The target is the eukaryotic large ribosomal subunit protein uL16.

Target sequence: MARRPARCYRYCKNKPYPKSRYNRAVPDAKIRIYDLGRKKATVDEFPLCIHLVSNELEQLSSEALEAARICANKYITKVSGRDSFHLRVRVHPFHVLRINKMLSCAGADRLQQGMRGAWGKPHGLAARVSIGQIIMSARTKDSNKDVVIEGLRRARYKFPGQQKIIISKKWGFTPLNRDEYIAKKTNGEVIDDGAYVKFLSRKGNLEANLQQFPNYQYSA

Starting binder sequence: DPLRYRRLLDLGLSSEKAFQVWEFIEDQDQLGKSKEEKVELIEEYKDYFGLSDDEVEEVKEIALSN

Here is the predicted structure of the unmutated complex.
Amino acid sequence: MARRPARCYRYCKNKPYPKSRYNRAVPDAKIRIYDLGRKKATVDEFPLCIHLVSNELEQLSSEALEAARICANKYITKVSGRDSFHLRVRVHPFHVLRINKMLSCAGADRLQQGMRGAWGKPHGLAARVSIGQIIMSARTKDSNKDVVIEGLRRARYKFPGQQKIIISKKWGFTPLNRDEYIAKKTNGEVIDDGAYVKFLSRKGNLEANLQQFPNYQYSA
Amino acid sequence: DPLRYRRLLDLGLSSEKAFQVWEFIEDQDQLGKSKEEKVELIEEYKDYFGLSDDEVEEVKEIALSN
């Protein structure tokens, strides 16, 4: 059976319909890998964060997400190398797409059958996105900005609608703006934990905290 | 100060999981999701994040607090 065009499922016409114990026989998502590139690079290595942001209220199929991930990864790897970035897909295709396989029936016969068995069967998976929602993010060095932007620009062609590329105010994949990150790192309040960070606990035992954060500079 | 992120770390989540959950909560707020919508979304994503039942309830409290 030929796959229906993705344009048939572009808009959020139905209520959210996740996989559950009551919603069986859902096919596996095409996209299974959400992180690519140098995923284990330390937080200090990749200060720049760039987002691909949806400008539409729409559904993105698991196939489109996979294609966009592959497209961006191939371009950035080709130009800057596999170790130059960390790319993440930030949306997950939890919404179950349904199909009534009576589309090959013509006219009134199709309508009559549809009324009798209105509930379609699971066919695929899509992520529901809103305007302003981040679809993909990448962290990289400042010198690699233009390459990552171009990779994300190419990935836009795998999606319907419009997306925008936005440079984040945050340091890499941290919750801190760049100036805040630098200040807390200098003060010893933040330590690396692979690609991410840990903060000094304000409620923990002082000696244990200082053991984990030996460079913390106490100030009034 | 990233108070929610600190609270997620204090639950014992790994820094990667804490950041992913933190991002998820922040995205919902930026999108203007209601309290009810946020709770439903956390339940929908709990298995993806690998959250225990106790952790799910703590994450809901963090998401609904300021």

All structures and binding effects described here are computed predictions, not measurements.

Problem: Assess whether the binder mutation L31K damages predicted binding to the target.

Solution: It does; predicted binding suffers badly. L31, in the binder's second helix, rests against the target's S130, G132 and Q133, but with lysine the binder cannot be placed reliably. A charge may be unwelcome on this uncharged loop. The starting design remains the running best.

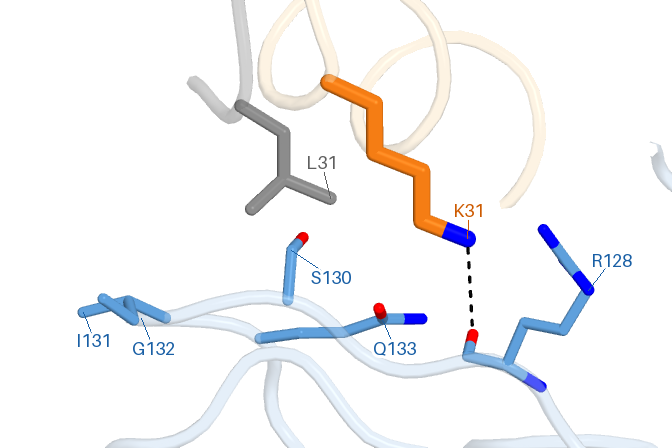
L31K near the target's S130, G132 and Q133, with the old side chain gray, the new one orange and target residues blue. Here and below, any dashes link polar atoms that lie close in one sampled model; the discussion ignores those that don't recur across predictions.

Problem: Is it true that E44L would leave predicted binding unaffected?

Solution: No, it would rise. In the binder's third helix, E44 touches the target's F94, whereas leucine reaches P18 as well. A greasy side chain probably suits these nonpolar rings better than a carboxylate does. E44L is carried forward in the running best.

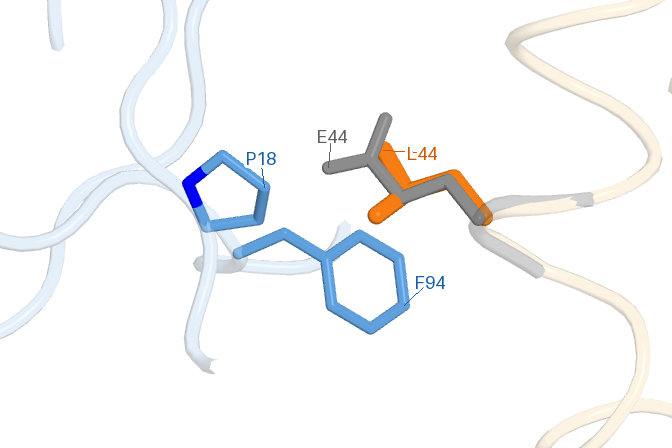
E44L with the target's P18 and F94.

Problem: How is predicted binding affected by D10V/L44S?

Solution: Very negatively. Position 10, in the binder's first helix, only grazes the target with either residue, while serine at 44 gives up leucine's contacts with the target's P18 and F94. That lost packing is a plausible cause, though neither mutation is tested alone. Both are dropped.

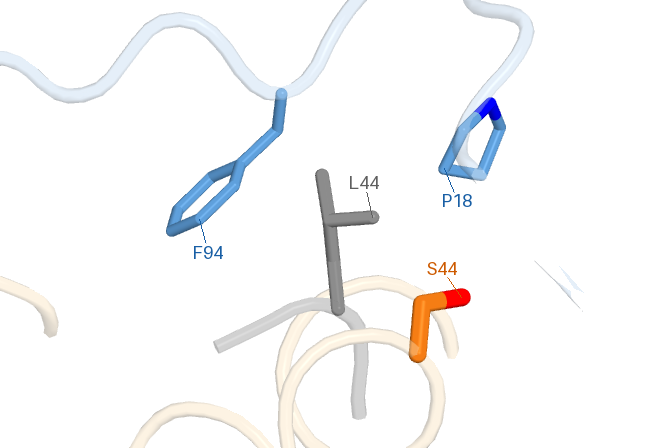
L44S with the target's P18 and F94.

Problem: Assess whether D1E/L9M damages predicted binding.

Solution: It does; predicted binding suffers. At the binder's tip, E1 forms a salt bridge with the target's R202, where D1 has no stable contact in the running best. In the first helix, L9 skims the target's V197, K198 and F199, while M9 leans on K198. Against these gains, the binder's R6 loses a hydrogen bond to the backbone of the target's L200. Blame cannot be assigned to either mutation, and neither is kept.

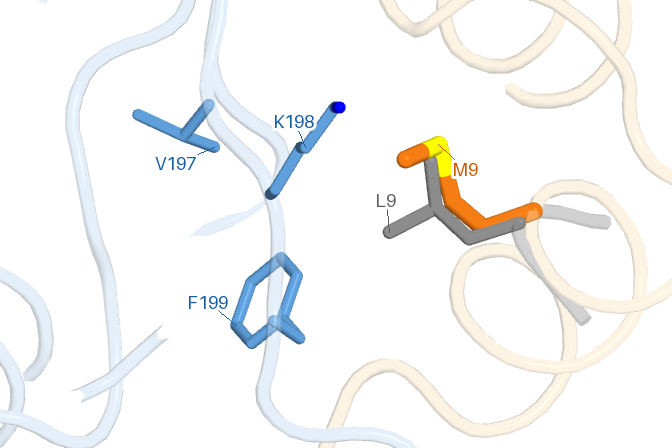
L9M with the target's V197, K198 and F199.

Problem: Is it true that Y5L would leave predicted binding unaffected?

Solution: No, it would drop sharply. The binder's Y5, in the first helix, lies against the target's P175 and F199 and hydrogen-bonds to the backbone of V197. With leucine, no dependable binding arrangement emerges, suggesting that greasiness cannot replace the ring and its hydroxyl. Y5 stays.

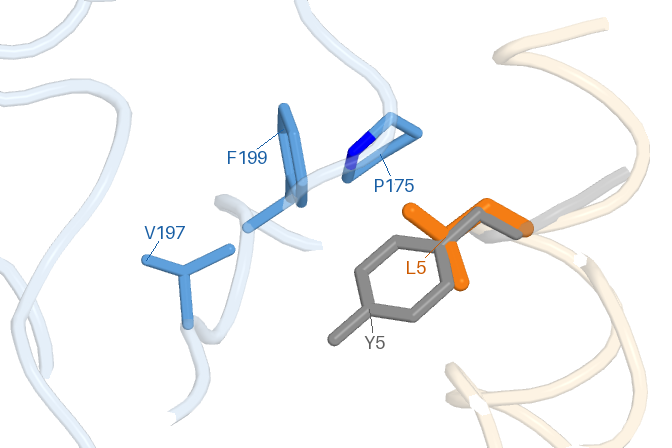
Y5L, laid onto the earlier design's pose, with the target's P175, V197 and F199.

Problem: How is predicted binding affected by D27E?

Solution: It isn't, really. Either acid at this second-helix position forms a salt bridge with the target's R90. The longer glutamate also touches the target's Q133 and hydrogen-bonds to the backbone of I134, without apparent benefit. The shared charge may be what matters. The running best keeps D27.

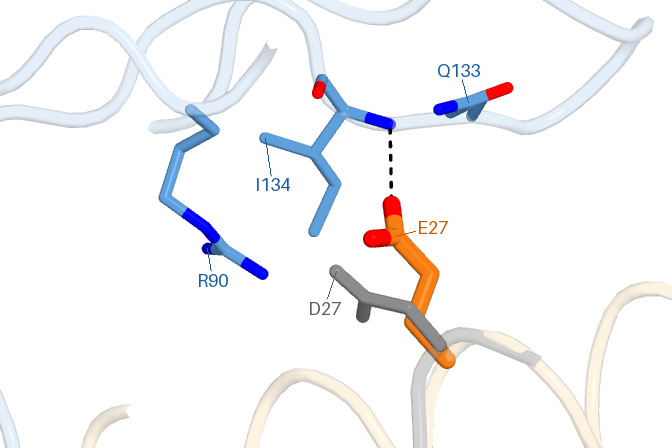
D27E with the target's R90, Q133 and I134.

Problem: Assess whether L9K damages predicted binding.

Solution: It does; predicted binding suffers severely. The binder's L9 only brushes the target's V197, K198 and F199, yet lysine leaves the complex without a trustworthy pose. Such slight contacts do not explain so large a loss, and the mutation is set aside.

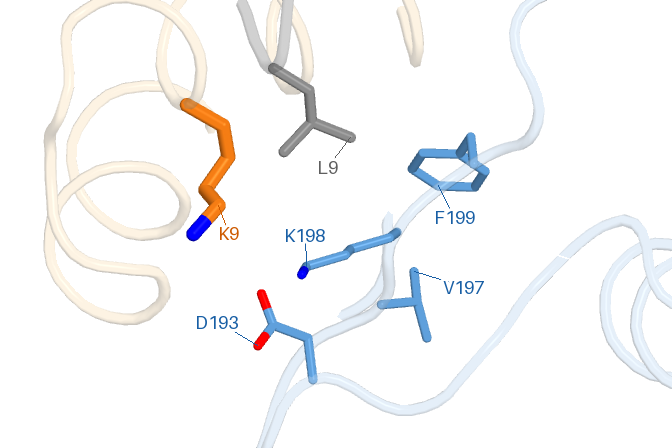
L9K with the target's D193, V197, K198 and F199.

Problem: Is it true that Q20H/Y45H would leave predicted binding unaffected?

Solution: No, it would rise. In the binder's second helix, Q20 hardly reaches the target's R88 and Y196, whereas H20 sits against both and hydrogen-bonds to them. In the third helix, H45 preserves tyrosine's contacts with the target's H92 and F94. Histidine offers a flat ring with polar nitrogens, which may suit both sites, but the credit belongs to the pair. The running best is now Q20H/E44L/Y45H.

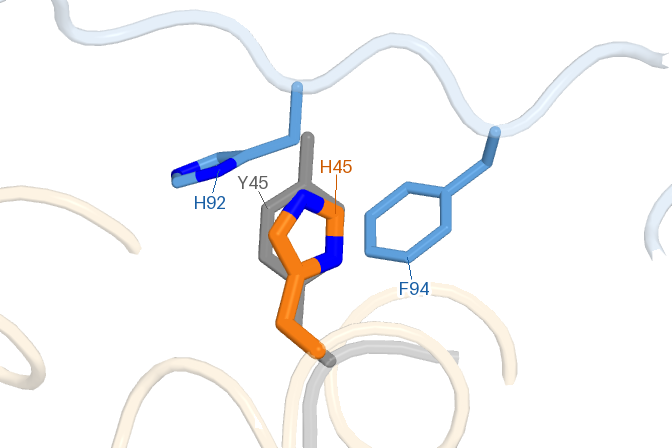
Y45H with the target's H92 and F94.

Problem: How is predicted binding affected by L9K in this running best?

Solution: Positively. Where leucine made only glancing contacts, the binder's K9 forms a salt bridge with the target's D193, despite lying near the like-charged K198. The pose shifts: the binder's Y5 now hydrogen-bonds to D193 and its L3 meets the target's S201, while its D1 loses salt bridges to the target's K184 and R202.

The same mutation was strongly unfavorable before Q20H/Y45H, so its predicted value depends on the rest of the binder. Perhaps that pair makes the shifted pose accessible. L9K joins the running best.

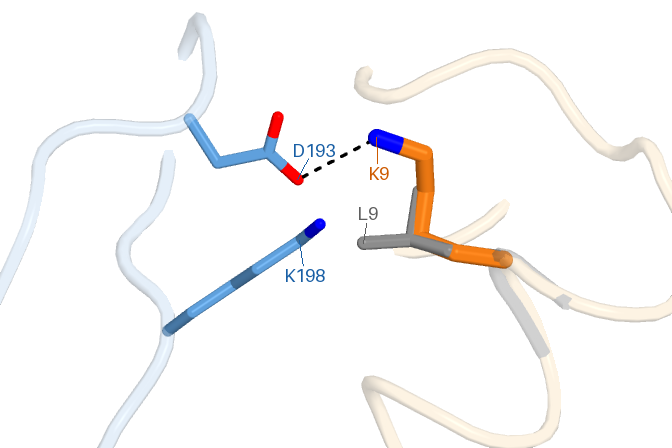
L9K, with the old binder laid onto the new pose, beside the target's D193 and K198.

Problem: Assess whether K9I damages predicted binding.

Solution: It does; predicted binding falls steeply. Isoleucine touches the target's K198 but cannot form lysine's salt bridge with D193. The binder's Y5 also loses its hydrogen bonds to D193 and turns back toward the target's V197 and F199. In this background, K9 seems to help hold the first helix in place, and it is retained.

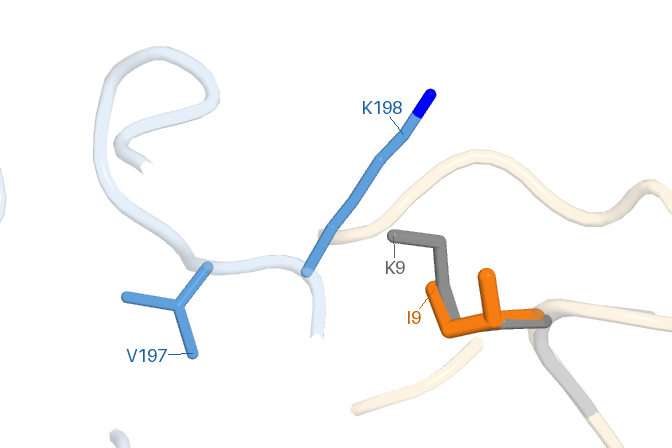
K9I, with the old binder laid onto the new pose, beside the target's V197 and K198.

Problem: Is it true that L31N/K33E would leave predicted binding unaffected?

Solution: No, it would drop a long way. The binder's L31 lies against the target's G132 and Q133, and K33, in the following binder loop, hydrogen-bonds to the target's S130. Neither replacement holds a lasting contact, and the pose shifts. Losing the grip on this target loop probably hurts, although the two effects cannot be separated. Both mutations are discarded.

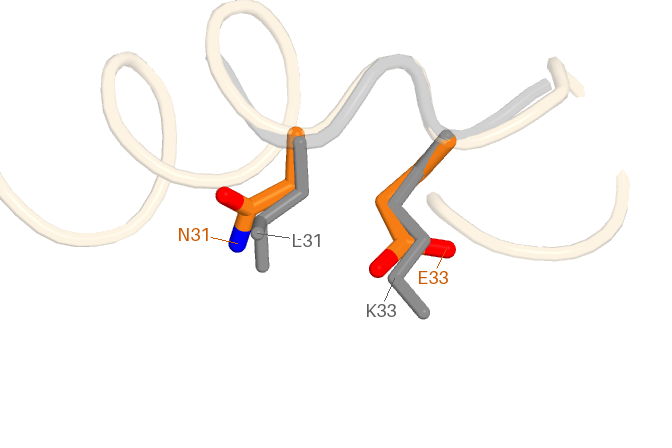
L31N/K33E, with the old binder laid onto the new pose and no target residue close enough to draw.

Problem: How is predicted binding affected by E23A/F49M?

Solution: Very negatively. The binder's E23, in the second helix, forms salt bridges with the target's R88 and R90, and its F49, in the third, touches the target's H92. The double mutant has no convincing placement. Removing an acid from beside the arginines could be costly, but so could losing the aromatic ring. The running best is unchanged.

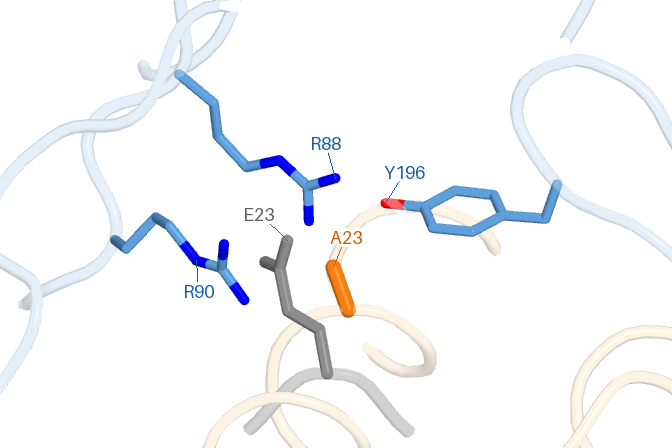
E23A with the target's R88, R90 and Y196.

Problem: Assess whether K9E damages predicted binding.

Solution: It does; predicted binding declines. Lysine's salt bridge with the target's D193 disappears, and glutamate instead touches the target's F199 and hydrogen-bonds to its backbone. The pose shifts, with the binder's Y5 leaving D193 for the target's P175, V197 and F199. The new contacts may partly compensate, which would explain a smaller loss than with isoleucine. K9 stays.

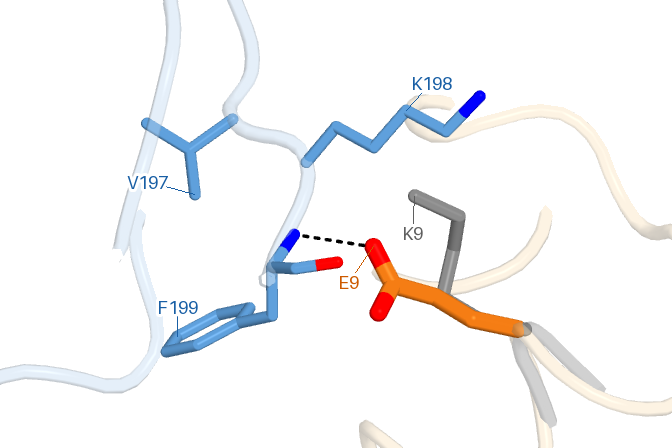
K9E, with the old binder laid onto the new pose, beside the target's V197, K198 and F199.

Problem: Is it true that L44N would leave predicted binding unaffected?

Solution: No, it would drop heavily. The binder's L44 now contacts the target's P16, P18 and F94, while asparagine keeps only P18 and F94. Though close to leucine in size, its polar amide is probably a poor partner for these rings. Leucine is kept.

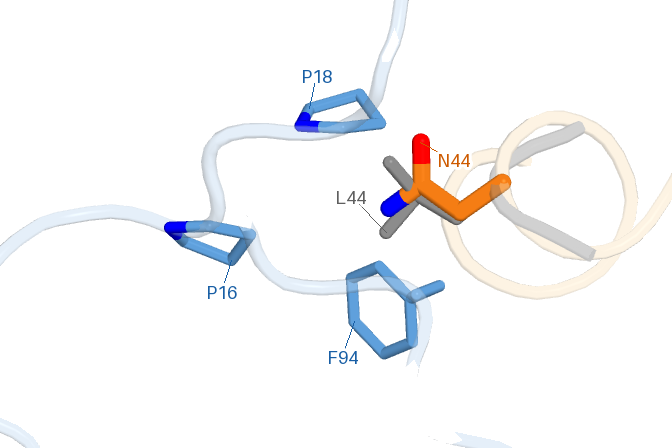
L44N with the target's P16, P18 and F94.

Problem: How is predicted binding affected by L44F?

Solution: Very negatively. Leucine nestles against the target's P16, P18 and F94, but with phenylalanine the binder finds no reliable position. Being hydrophobic is apparently not enough, and the rigid ring may be too bulky here. L44 remains.

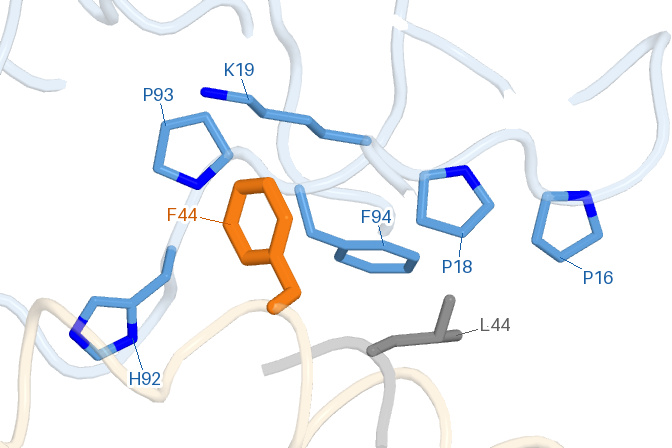
L44F with nearby target residues, including P16, P18 and F94.

Problem: Assess whether E40K damages predicted binding.

Solution: It does; predicted binding weakens. E40, in the binder's third helix, only grazes the target's P16, and lysine makes no persistent contact. The contacts offer little explanation, though reversing a charge near the target's basic N-terminal stretch could be unfavorable. The mutation is not carried forward.

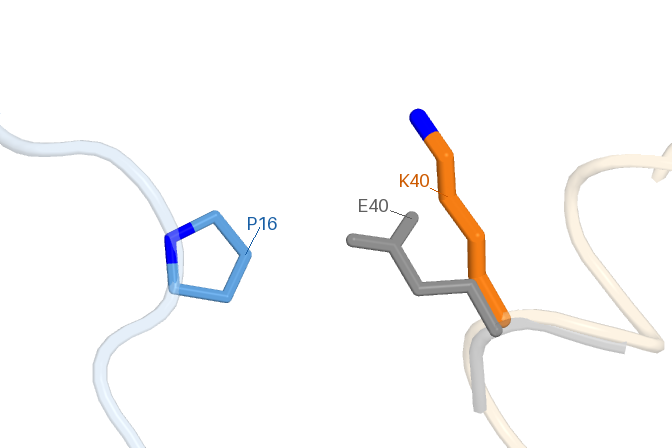
E40K with the target's P16.

Problem: Is it true that L31M would leave predicted binding unaffected?

Solution: No, it would drop. Methionine touches the target's G132 and Q133 just as leucine does, so the local partners do not account for the loss. Farther away, the binder's L3 and Y5 lose some contacts. Leucine's branched shape may seat the binder better, and it is retained.

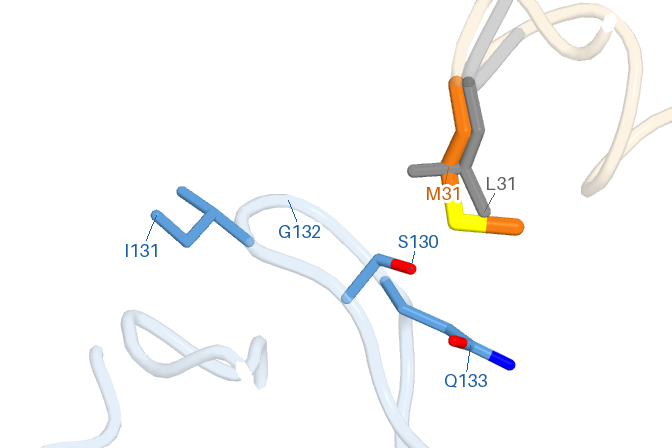
L31M with the target's S130, I131, G132 and Q133.

Problem: How is predicted binding affected by Y5K?

Solution: Very negatively. The binder's Y5 hydrogen-bonds to the side chain and backbone of the target's D193 and lies against Y196 and K198. Lysine could in principle pair with D193, yet no credible pose results. As with Y5L, the tyrosine's combination of ring and hydroxyl seems hard to replace, so it stays.

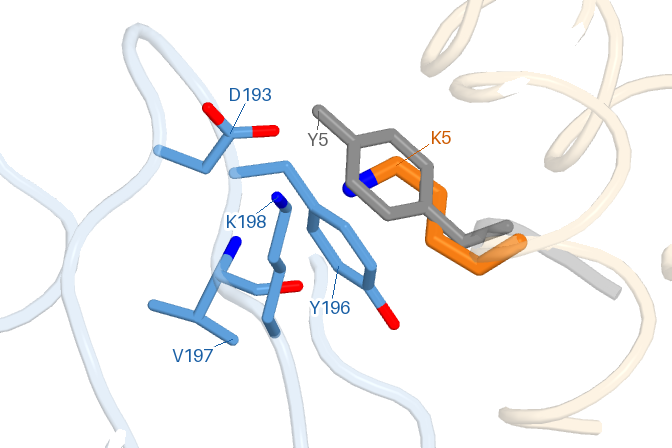
Y5K, laid onto the earlier design's pose, with the target's D193, Y196, V197 and K198.

The best design overall carries L9K/Q20H/E44L/Y45H. It is predicted to bind far better than the starting design, and its interface is modelled with confidence.

Final binder sequence: DPLRYRRLKDLGLSSEKAFHVWEFIEDQDQLGKSKEEKVELIELHKDYFGLSDDEVEEVKEIALSN

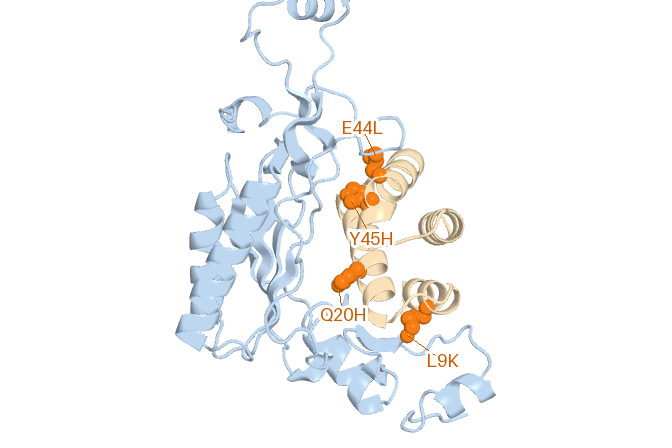
The final complex, with the target pale blue, the binder pale orange and side chains that differ from the start as orange spheres.

The predictions favor a binder that engages the target with all three helices. In the first, they favor tyrosine at 5 and lysine at 9, both meeting the target's D193, although the lysine helps only once Q20H/Y45H is present. In the second, acids at 23 and 27 face the target's R88 and R90, with either aspartate or glutamate serving at 27; the evidence for E23 comes only from a double mutation. The binder's F19 and W22, never varied, lie against the target's Y196, and leucine is preferred at 31, beside the target's G132 and Q133. In the third, the predictions favor leucine at 44 against the target's P16, P18 and F94, with the binder's H45, Y48 and F49 gathered around the target's H92. The histidines at 20 and 45 are favored as a pair.

The predictions argue against leucine or lysine at binder position 5, isoleucine or glutamate in place of K9, lysine or methionine at 31, lysine at 40, and polar or bulky aromatic side chains at 44. They favor matching charge and shape to each patch of the target, since extra contacts alone do not ensure better predicted binding.